# Helix against helix on the MyTH4 domain of PLEKHH1

A tyrosine sits amid a helical patch on the MyTH4 domain of human pleckstrin homology domain-containing family H member 1 (PLEKHH1), with two arginines on the next turns of its helix. This patch is the target of a 90-residue minibinder. Every structure and every effect reported here is computed, not measured.

Target sequence: YSKDGLYASLTTLPSEALQTEALKLFKSCQLFINVPVEAASVDYHVSLAQTALQVCLVHPELQSEIYCQLMKQTSCRPPQKYSLMQCWQLLALCAPLFLPQHHFLWYVKQQLQRHADPRSETGQYATYCQRAVERTLRTGEREARPSRMEVVSIL

Starting binder: SAHRERTLRILAEVKDDIDIVALFAMRAVKGLEKVLGDTPRVRKFKDRYQELIDRAEAADSEAERRRVRDELIELVRSALDAEVRLRAAQ

Computed backbone of the complex, before any changes:
């Protein structure tokens, strides 16, 4: 794992308002990853994903931060199997919307290649992310957060 | 079943994104494998999935990409139908 201009959330952000939004982002991501997705409660995760991604779209400074946090989680041994899957699902929602700074993007692409395997569930999400990164590079950052249907389709 | 109908309804809404359609196909084949285990029938679904993914990666026209997308959608339907029929027989 490389240090490449990644900022610590509360110590490197330029304003209190941005620090408050960064905490909202981190809380939403933490809950998204650590609370298991269930068929009866999928809208909880839809709301968490939409909240996190809206913060990143409004505050581009946090786009590299969410990628860094998610890449750390995919490299760690998670306490639960569903946490790893839900981390990949959140990455799969990020990649079509925005990309991290170019120097960190190289590391992200390397990790996606390492994990990509269209024959396994997490490997398929990694493969999807590879395709989404390439599409986002061609078409640019998306302006709107994913719809409920877009989130549900990834979950 | 409710799961089958919900899945196909969502798929119809997102079918323009071949990468999402491929994800649905993988999940449908894996769902069938959980019911049947590693059987010749499941291997046939897996082989078809892999064939379609390879064609999508090799596709050099929008027409071929749409054709592959439609075949992936049929794979989803076939895998879900097979799972429903097997659960009903139990």
């Amino acid at each position: 794992y490389s240090k490449d201009g990644l900022y610590a959330s509360l110590t490197t952000l330029p304003s209190e308002a941005l620090q408050t939004e960064a905490l909202k982002l981190f809380k939403s991501c933490q809950l998204f990853i650590n609370v298991p997705v269930e068929a009866a409660s999928v809208d909880y995760h839809v709301s968490l994903a939409q909240t996190a991604l809206q913060v990143c779209l409004v505050h581009p400074e946090l786009q590299s931060e969410i990628y860094c946090q998610l890449m750390k989680q995919t490299s760690c041994r998670p306490p639960q199997k569903y946490s790893l899957m839900q981390c990949w699902q959140l990455l799969a929602l990020c990649a079509p919307l925005f990309l991290p700074q170019h120097h960190f993007l190289w590391y992200v692409k390397q990790q996606l290649q390492r994990h990509a395997d269209p024959r396994s569930e997490t490997g398929q999400y990694a493969t999807y992310c590879q395709r989404a990164v390439e599409r986002t590079l061609r078409t640019g950052e998306r302006e709107a957060r994913p719809s409920r249907m877009e989130v549900v389709s990834i979950l | 079943s409710a799961h089958r109908e919900r899945t196909l309804r969502i798929l119809a809404e997102v079918k323009d994104d071949i990468d999402i359609v491929a994800l649905f196909a993988m999940r449908a084949v894996k769902g069938l494998e959980k019911v049947l285990g590693d059987t010749p029938r499941v291997r046939k679904f897996k082989d078809r999935y892999q064939e379609l993914i390879d064609r999508a990666e090799a596709a050099d026209s929008e027409a071929e990409r749409r054709r592959v997308r439609d075949e992936l959608i049929e794979l989803v339907r076939s895998a879900l139908d097979a799972e429903v029929r097997l659960r009903a027989a139990q």

At the start, binder helix 2 lays D19 and I20 against that tyrosine, Y128. The binder's D17, D19 and E57 pair with the target's R131 and R135, while helix 1 covers target M149 and S153. Each mutant is made from, and compared with, the best design so far, called the template.

## The two ends of helix 2

Within the binder, the D19E and K30G mutations together greatly increase predicted affinity for the target. The longer E19 keeps the salt bridge to target R131 and now lies against R135 instead of pairing with it. G30 gives up the lysine's hydrogen bond to the backbone of target R119, while binder M26 gains contact with target P118 and T127. Helix 2 may be settling closer, though neither mutation can be credited alone. Both pass into the template.

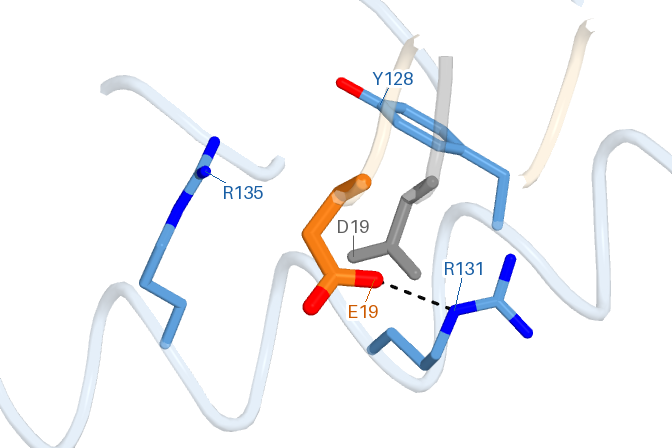
D19E beside target Y128, R131 and R135, with the old side chain gray, the new one orange and target residues blue. Dashes in these pictures mark polar contacts in a single prediction; the discussion ignores those that don't recur across predictions.

In the presence of I20L, F24P and K44R, predicted binding appears sharply diminished. In the template, I20 touches target Y128, F24 touches target S153, and K44 has no lasting partner. The mutant cannot be placed reliably on the target. Proline is the likeliest cause, since it lacks the amide hydrogen that a helix needs.

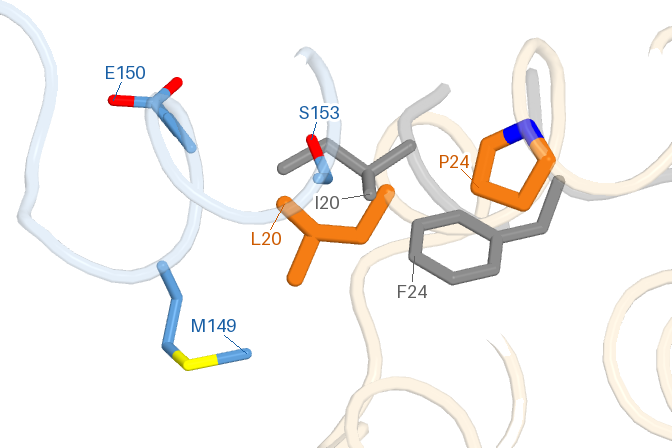
I20L and F24P near target M149, E150 and S153, with the template overlaid on the mutant's pose.

K34N renders the binder much less potent in its modelled binding. The lysine forms a salt bridge with target E121, whereas the shorter, neutral asparagine finds no steady partner. At the other end of the helix, binder E19 loses its bridge to R131 and I20 leaves Y128, suggesting that this outlying ion pair helps to seat the whole helix.

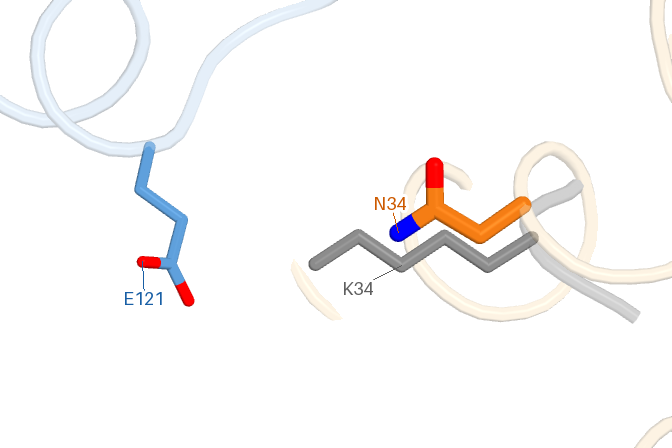
K34N beside target E121.

## The middle of helix 2

Given D17E, M26Q and R27Q, binding is expected to be greatly diminished. The template's D17 pairs with target R135, M26 rests on target P118, Q124 and T127, and R27 hydrogen-bonds to target Y125 and the backbone of S153 and I154. No dependable complex emerges for the mutant. Losing a nonpolar side chain and a guanidinium together could explain this, but the individual costs are unresolved.

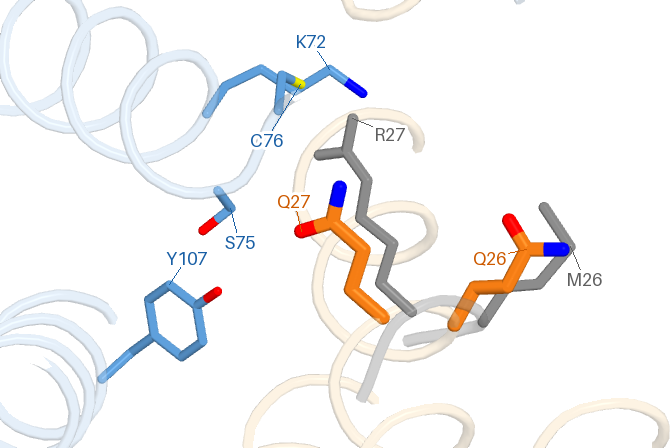
M26Q and R27Q near target K72, S75, C76 and Y107, with the template overlaid on the mutant's pose.

The F24S mutation leaves predicted affinity essentially unaltered. Serine gives up the ring's contact with target S153, and binder R27 loses its bond to that residue's backbone, while binder V14, L23 and R27 find new packing. The ring seems dispensable, but with no clear gain the template keeps it.

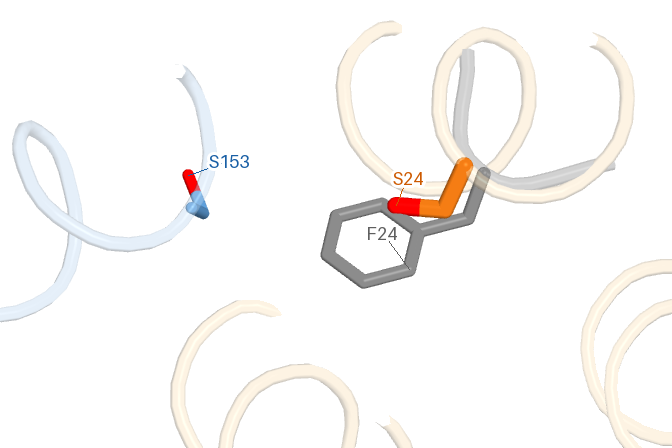
F24S beside target S153.

With M26Y present, modelled binding appears severely diminished. Methionine fits against target P118, Q124 and T127, whereas the tyrosine mutant has no well-defined position on the target. A broad, rigid ring probably cannot follow a surface that suits a slender, flexible chain.

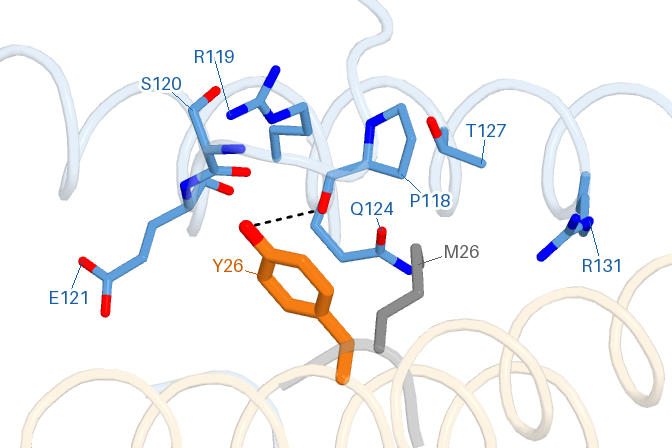
M26Y among target residues including P118, Q124 and T127.

E19D, F24P and R27K render the binder far less potent in the prediction. They alter residues that engage target R131, S153 and Y125, respectively, and the resulting arrangement is too uncertain to interpret. Proline again interrupts helix 2, although the shorter acid and the loss of arginine may contribute.

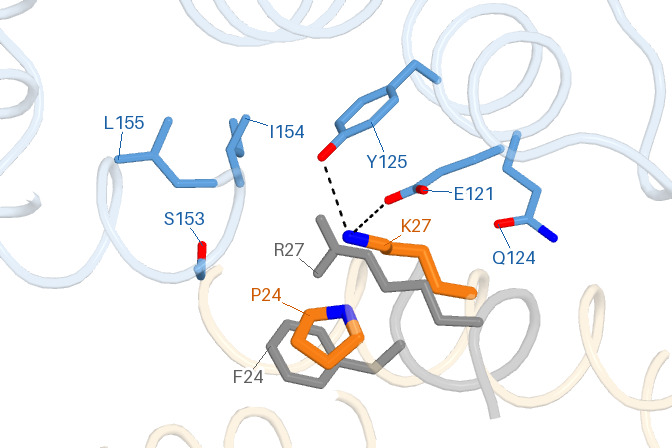
F24P and R27K with target residues including Q124, Y125, S153 and I154.

## Helices 1 and 2 side by side

Given V14I, the model expects binding that is about the same. Valine touches target M149 and S153; isoleucine keeps only M149, while binder I20 gains target I154 and binder Y49 hydrogen-bonds to R131. There seems to be room for one more carbon but no reward for it, and V14 stays.

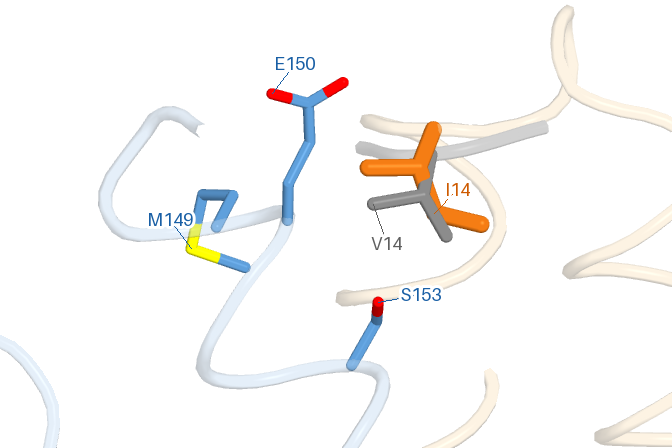
V14I beside target M149, E150 and S153.

Together, E19Y and F24L greatly decrease the binder's predicted affinity. Y19 still lies against target Y128, R131 and R135 and adds a hydrogen bond to R138, but it cannot form the salt bridge to R131. L24 only grazes target S153, and binder V14 loses its contacts. Since position 24 tolerates serine, suspicion falls mainly on the tyrosine.

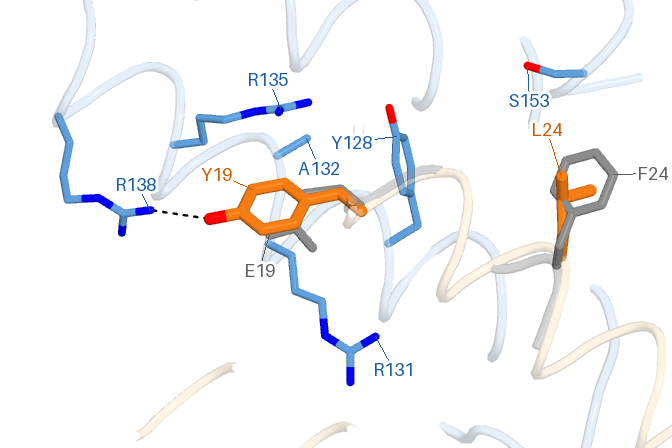
E19Y and F24L with target residues including Y128, R131, R135, R138 and S153.

In the presence of E13A and M26I, computed binding appears much weaker. A13 scarcely reaches target M149, against which the glutamate rested. I26 keeps methionine's packing partners but loses the backbone hydrogen bond with target Q124, and binder E19 and I20 both leave Y128. A β-branched side chain may shift helix 2, though thinner cover over M149 could also matter.

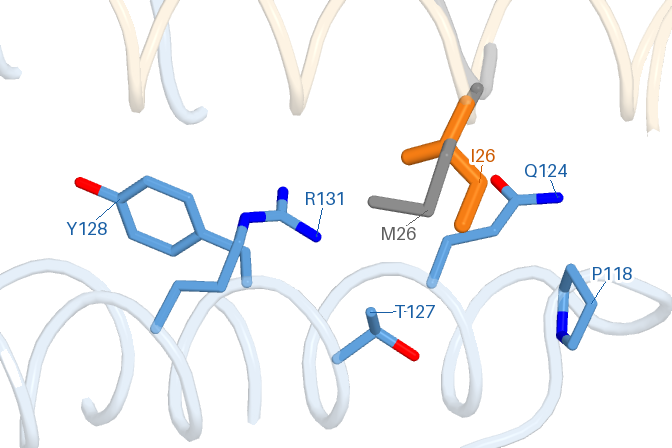
M26I among target P118, Q124, T127, Y128 and R131.

R27K by itself is predicted to render the binder less potent. Lysine preserves the hydrogen bond to target Y125 but loses those to the backbone of S153 and I154. Arginine's broad guanidinium can serve several acceptors at once, which plausibly suits the carbonyls exposed where this target helix ends.

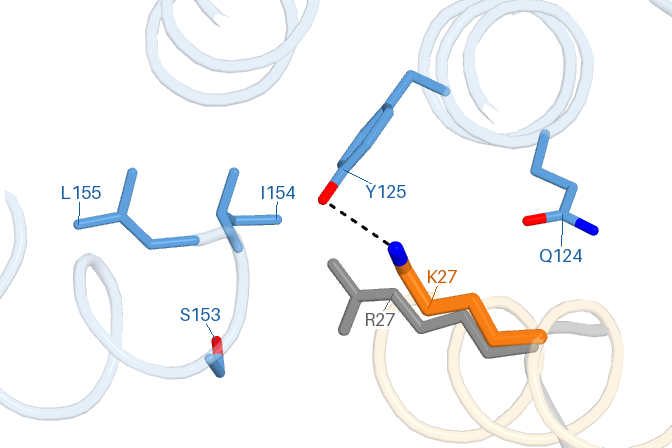
R27K beside target Q124, Y125, S153, I154 and L155.

## Around the turn between helices 1 and 2

Given V14Y, much poorer binding is expected. The compact valine nestles against target M149 and S153, and with tyrosine in its place no convincing complex is found. The ring is probably too large for a space that accepts isoleucine.

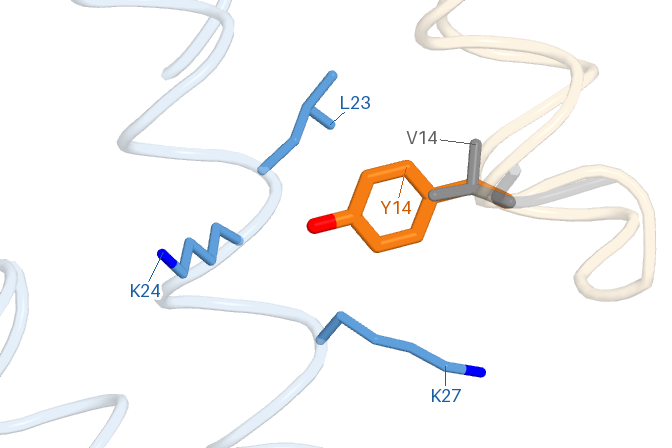
V14Y near the target's L23, K24 and K27, with the template overlaid on the mutant's pose.

The combination of V14N, E19W and L23H steeply decreases predicted affinity. It puts polar groups where valine met target M149 and S153 and leucine met target Q124 and Y128, and it removes the acid paired with R131. Any of these could be costly, and the mutant's placement is too doubtful to tell them apart.

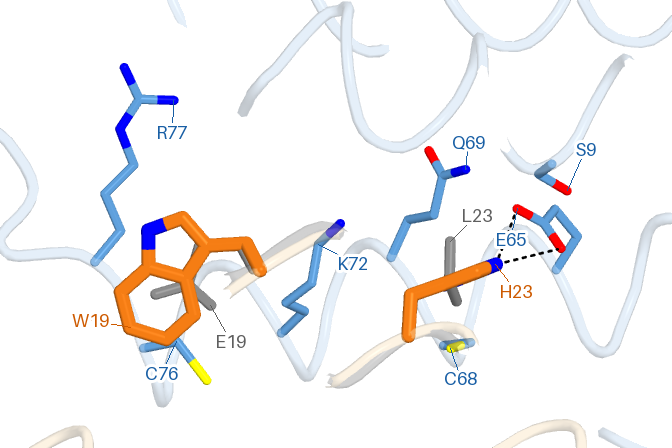
E19W and L23H near target residues including E65, Q69 and K72, with the template overlaid on the mutant's pose.

With V14K present, modelled binding appears greatly diminished. Valine's packing against target M149 and S153 gives way to an unresolved interface. Although target E150 is nearby, a long, charged side chain seems a poor substitute for a small hydrocarbon here.

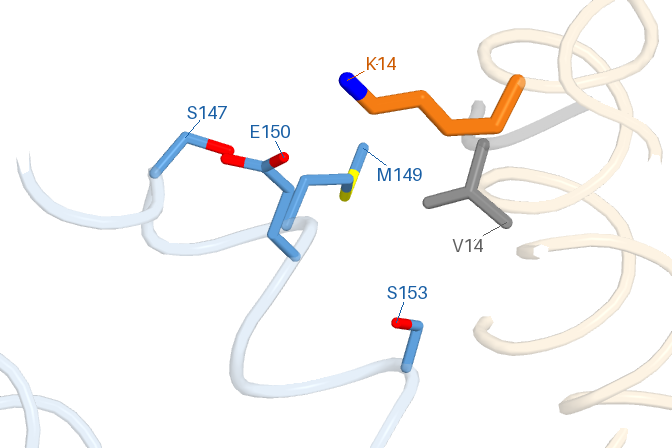
V14K beside target S147, M149, E150 and S153.

E19Y alone renders the binder far less potent in its computed binding. Tyrosine again trades the salt bridge with target R131 for a hydrogen bond to R138. Binder positions 19 and 20 both lose Y128, and V14 loses M149 and S153. The mutation therefore suffices for a large penalty without F24L, probably through both lost charge and added bulk.

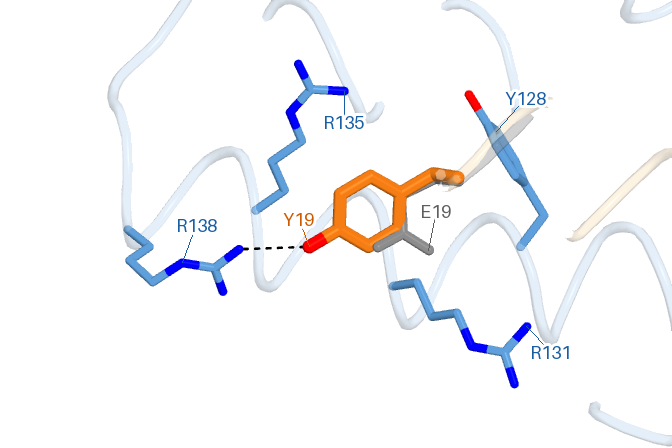
E19Y beside target Y128, R131, R135 and R138.

## Helix 3 and the central face

Given A56L, the model expects improved binding. Alanine has no steady contact with the target, and leucine merely brushes target R131, so the contacts do not explain the gain. Firmer packing within the binder is one possibility. L56 joins the template.

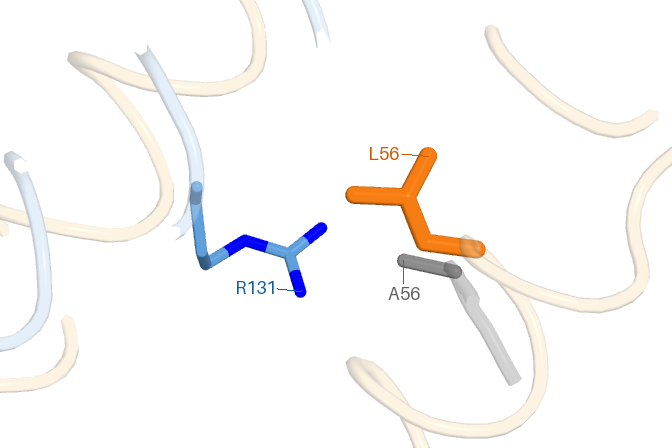
A56L beside target R131.

Within this template, R9E and R27K greatly decrease predicted affinity. K27 again keeps the bond to target Y125 while losing the backbone of S153 and I154. Neither residue at position 9 holds a target contact. The drop exceeds that of R27K on the earlier template, so the charge reversal may add an indirect cost.

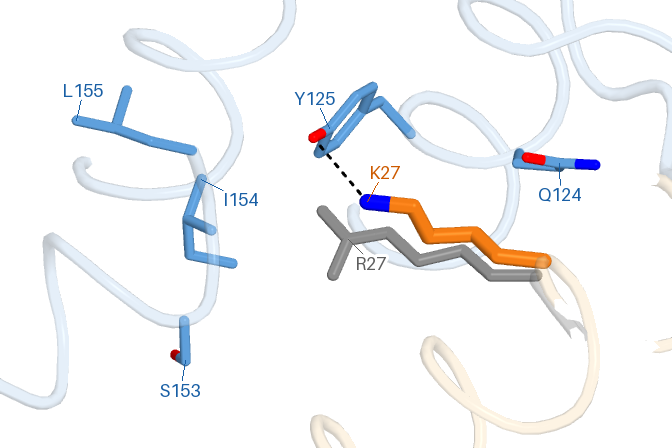
R27K with target Q124, Y125, S153, I154 and L155.

In the presence of I20L, L23F and K46F, predicted binding appears enhanced. L20 keeps target Y128 and adds S153 and I154, while F23 keeps Q124 and Y128 and adds Y125 and I154. F46 lies against target P118 and R119, where lysine had no steady partner, and binder E33 gains a salt bridge to R119. In exchange, binder V14 leaves S153, E19 leaves Y128, and R27 releases Y125. Broader nonpolar packing plausibly outweighs these losses, though no single mutation can claim the gain. All three are kept.

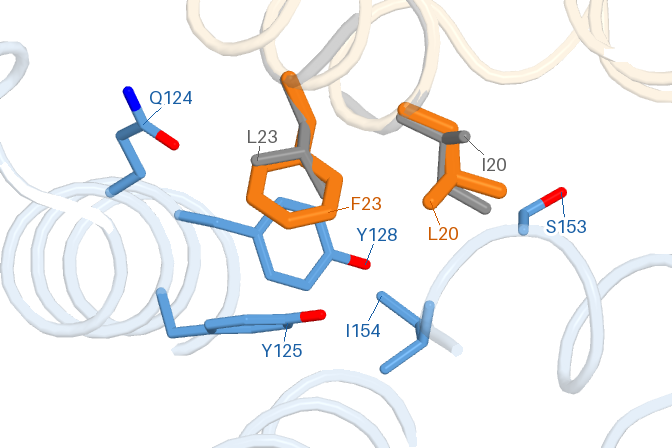
I20L and L23F among target Q124, Y125, Y128, S153 and I154.

## The interface as a whole

The best design of the series carries D19E, I20L, L23F, K30G, K46F and A56L. Its interface is modelled with confidence, and it is predicted to bind far better than the start.

Its sequence: SAHRERTLRILAEVKDDIELVAFFAMRAVGGLEKVLGDTPRVRKFFDRYQELIDRLEAADSEAERRRVRDELIELVRSALDAEVRLRAAQ

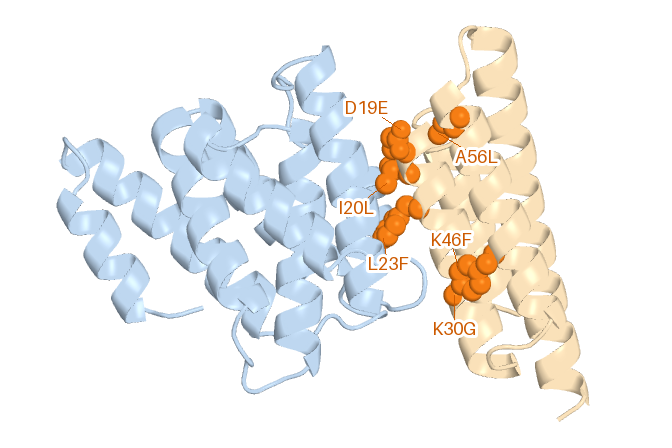
The whole complex, with the target pale blue, the binder pale orange and side chains that differ from the start as orange spheres.

The predictions favor a nonpolar center bordered by complementary charges. In the center, binder L20 and F23 cover target Y128 and I154, and a flexible methionine at 26 fits P118, Q124 and T127. A compact aliphatic residue at 14, valine or isoleucine, suits target M149. Arginine is preferred to lysine at 27, apparently because it reaches the target backbone around S153.

At the border, the favored binder presents acids at 17, 19 and 57 to target R131 and R135, a lysine at 34 to E121, and acids at 33 and 38 to R119. On helix 3, leucine at 56 helps on its own, whereas phenylalanine at 46, like L20, F23 and G30, is supported only in combination.

The predictions argue against tyrosine at binder positions 14, 19 and 26, lysine at 14, and trading the charge at 34 for asparagine. Position 24 can do without its ring, but both mutants with proline there fare badly, so the safer choice is a residue that leaves helix 2 intact.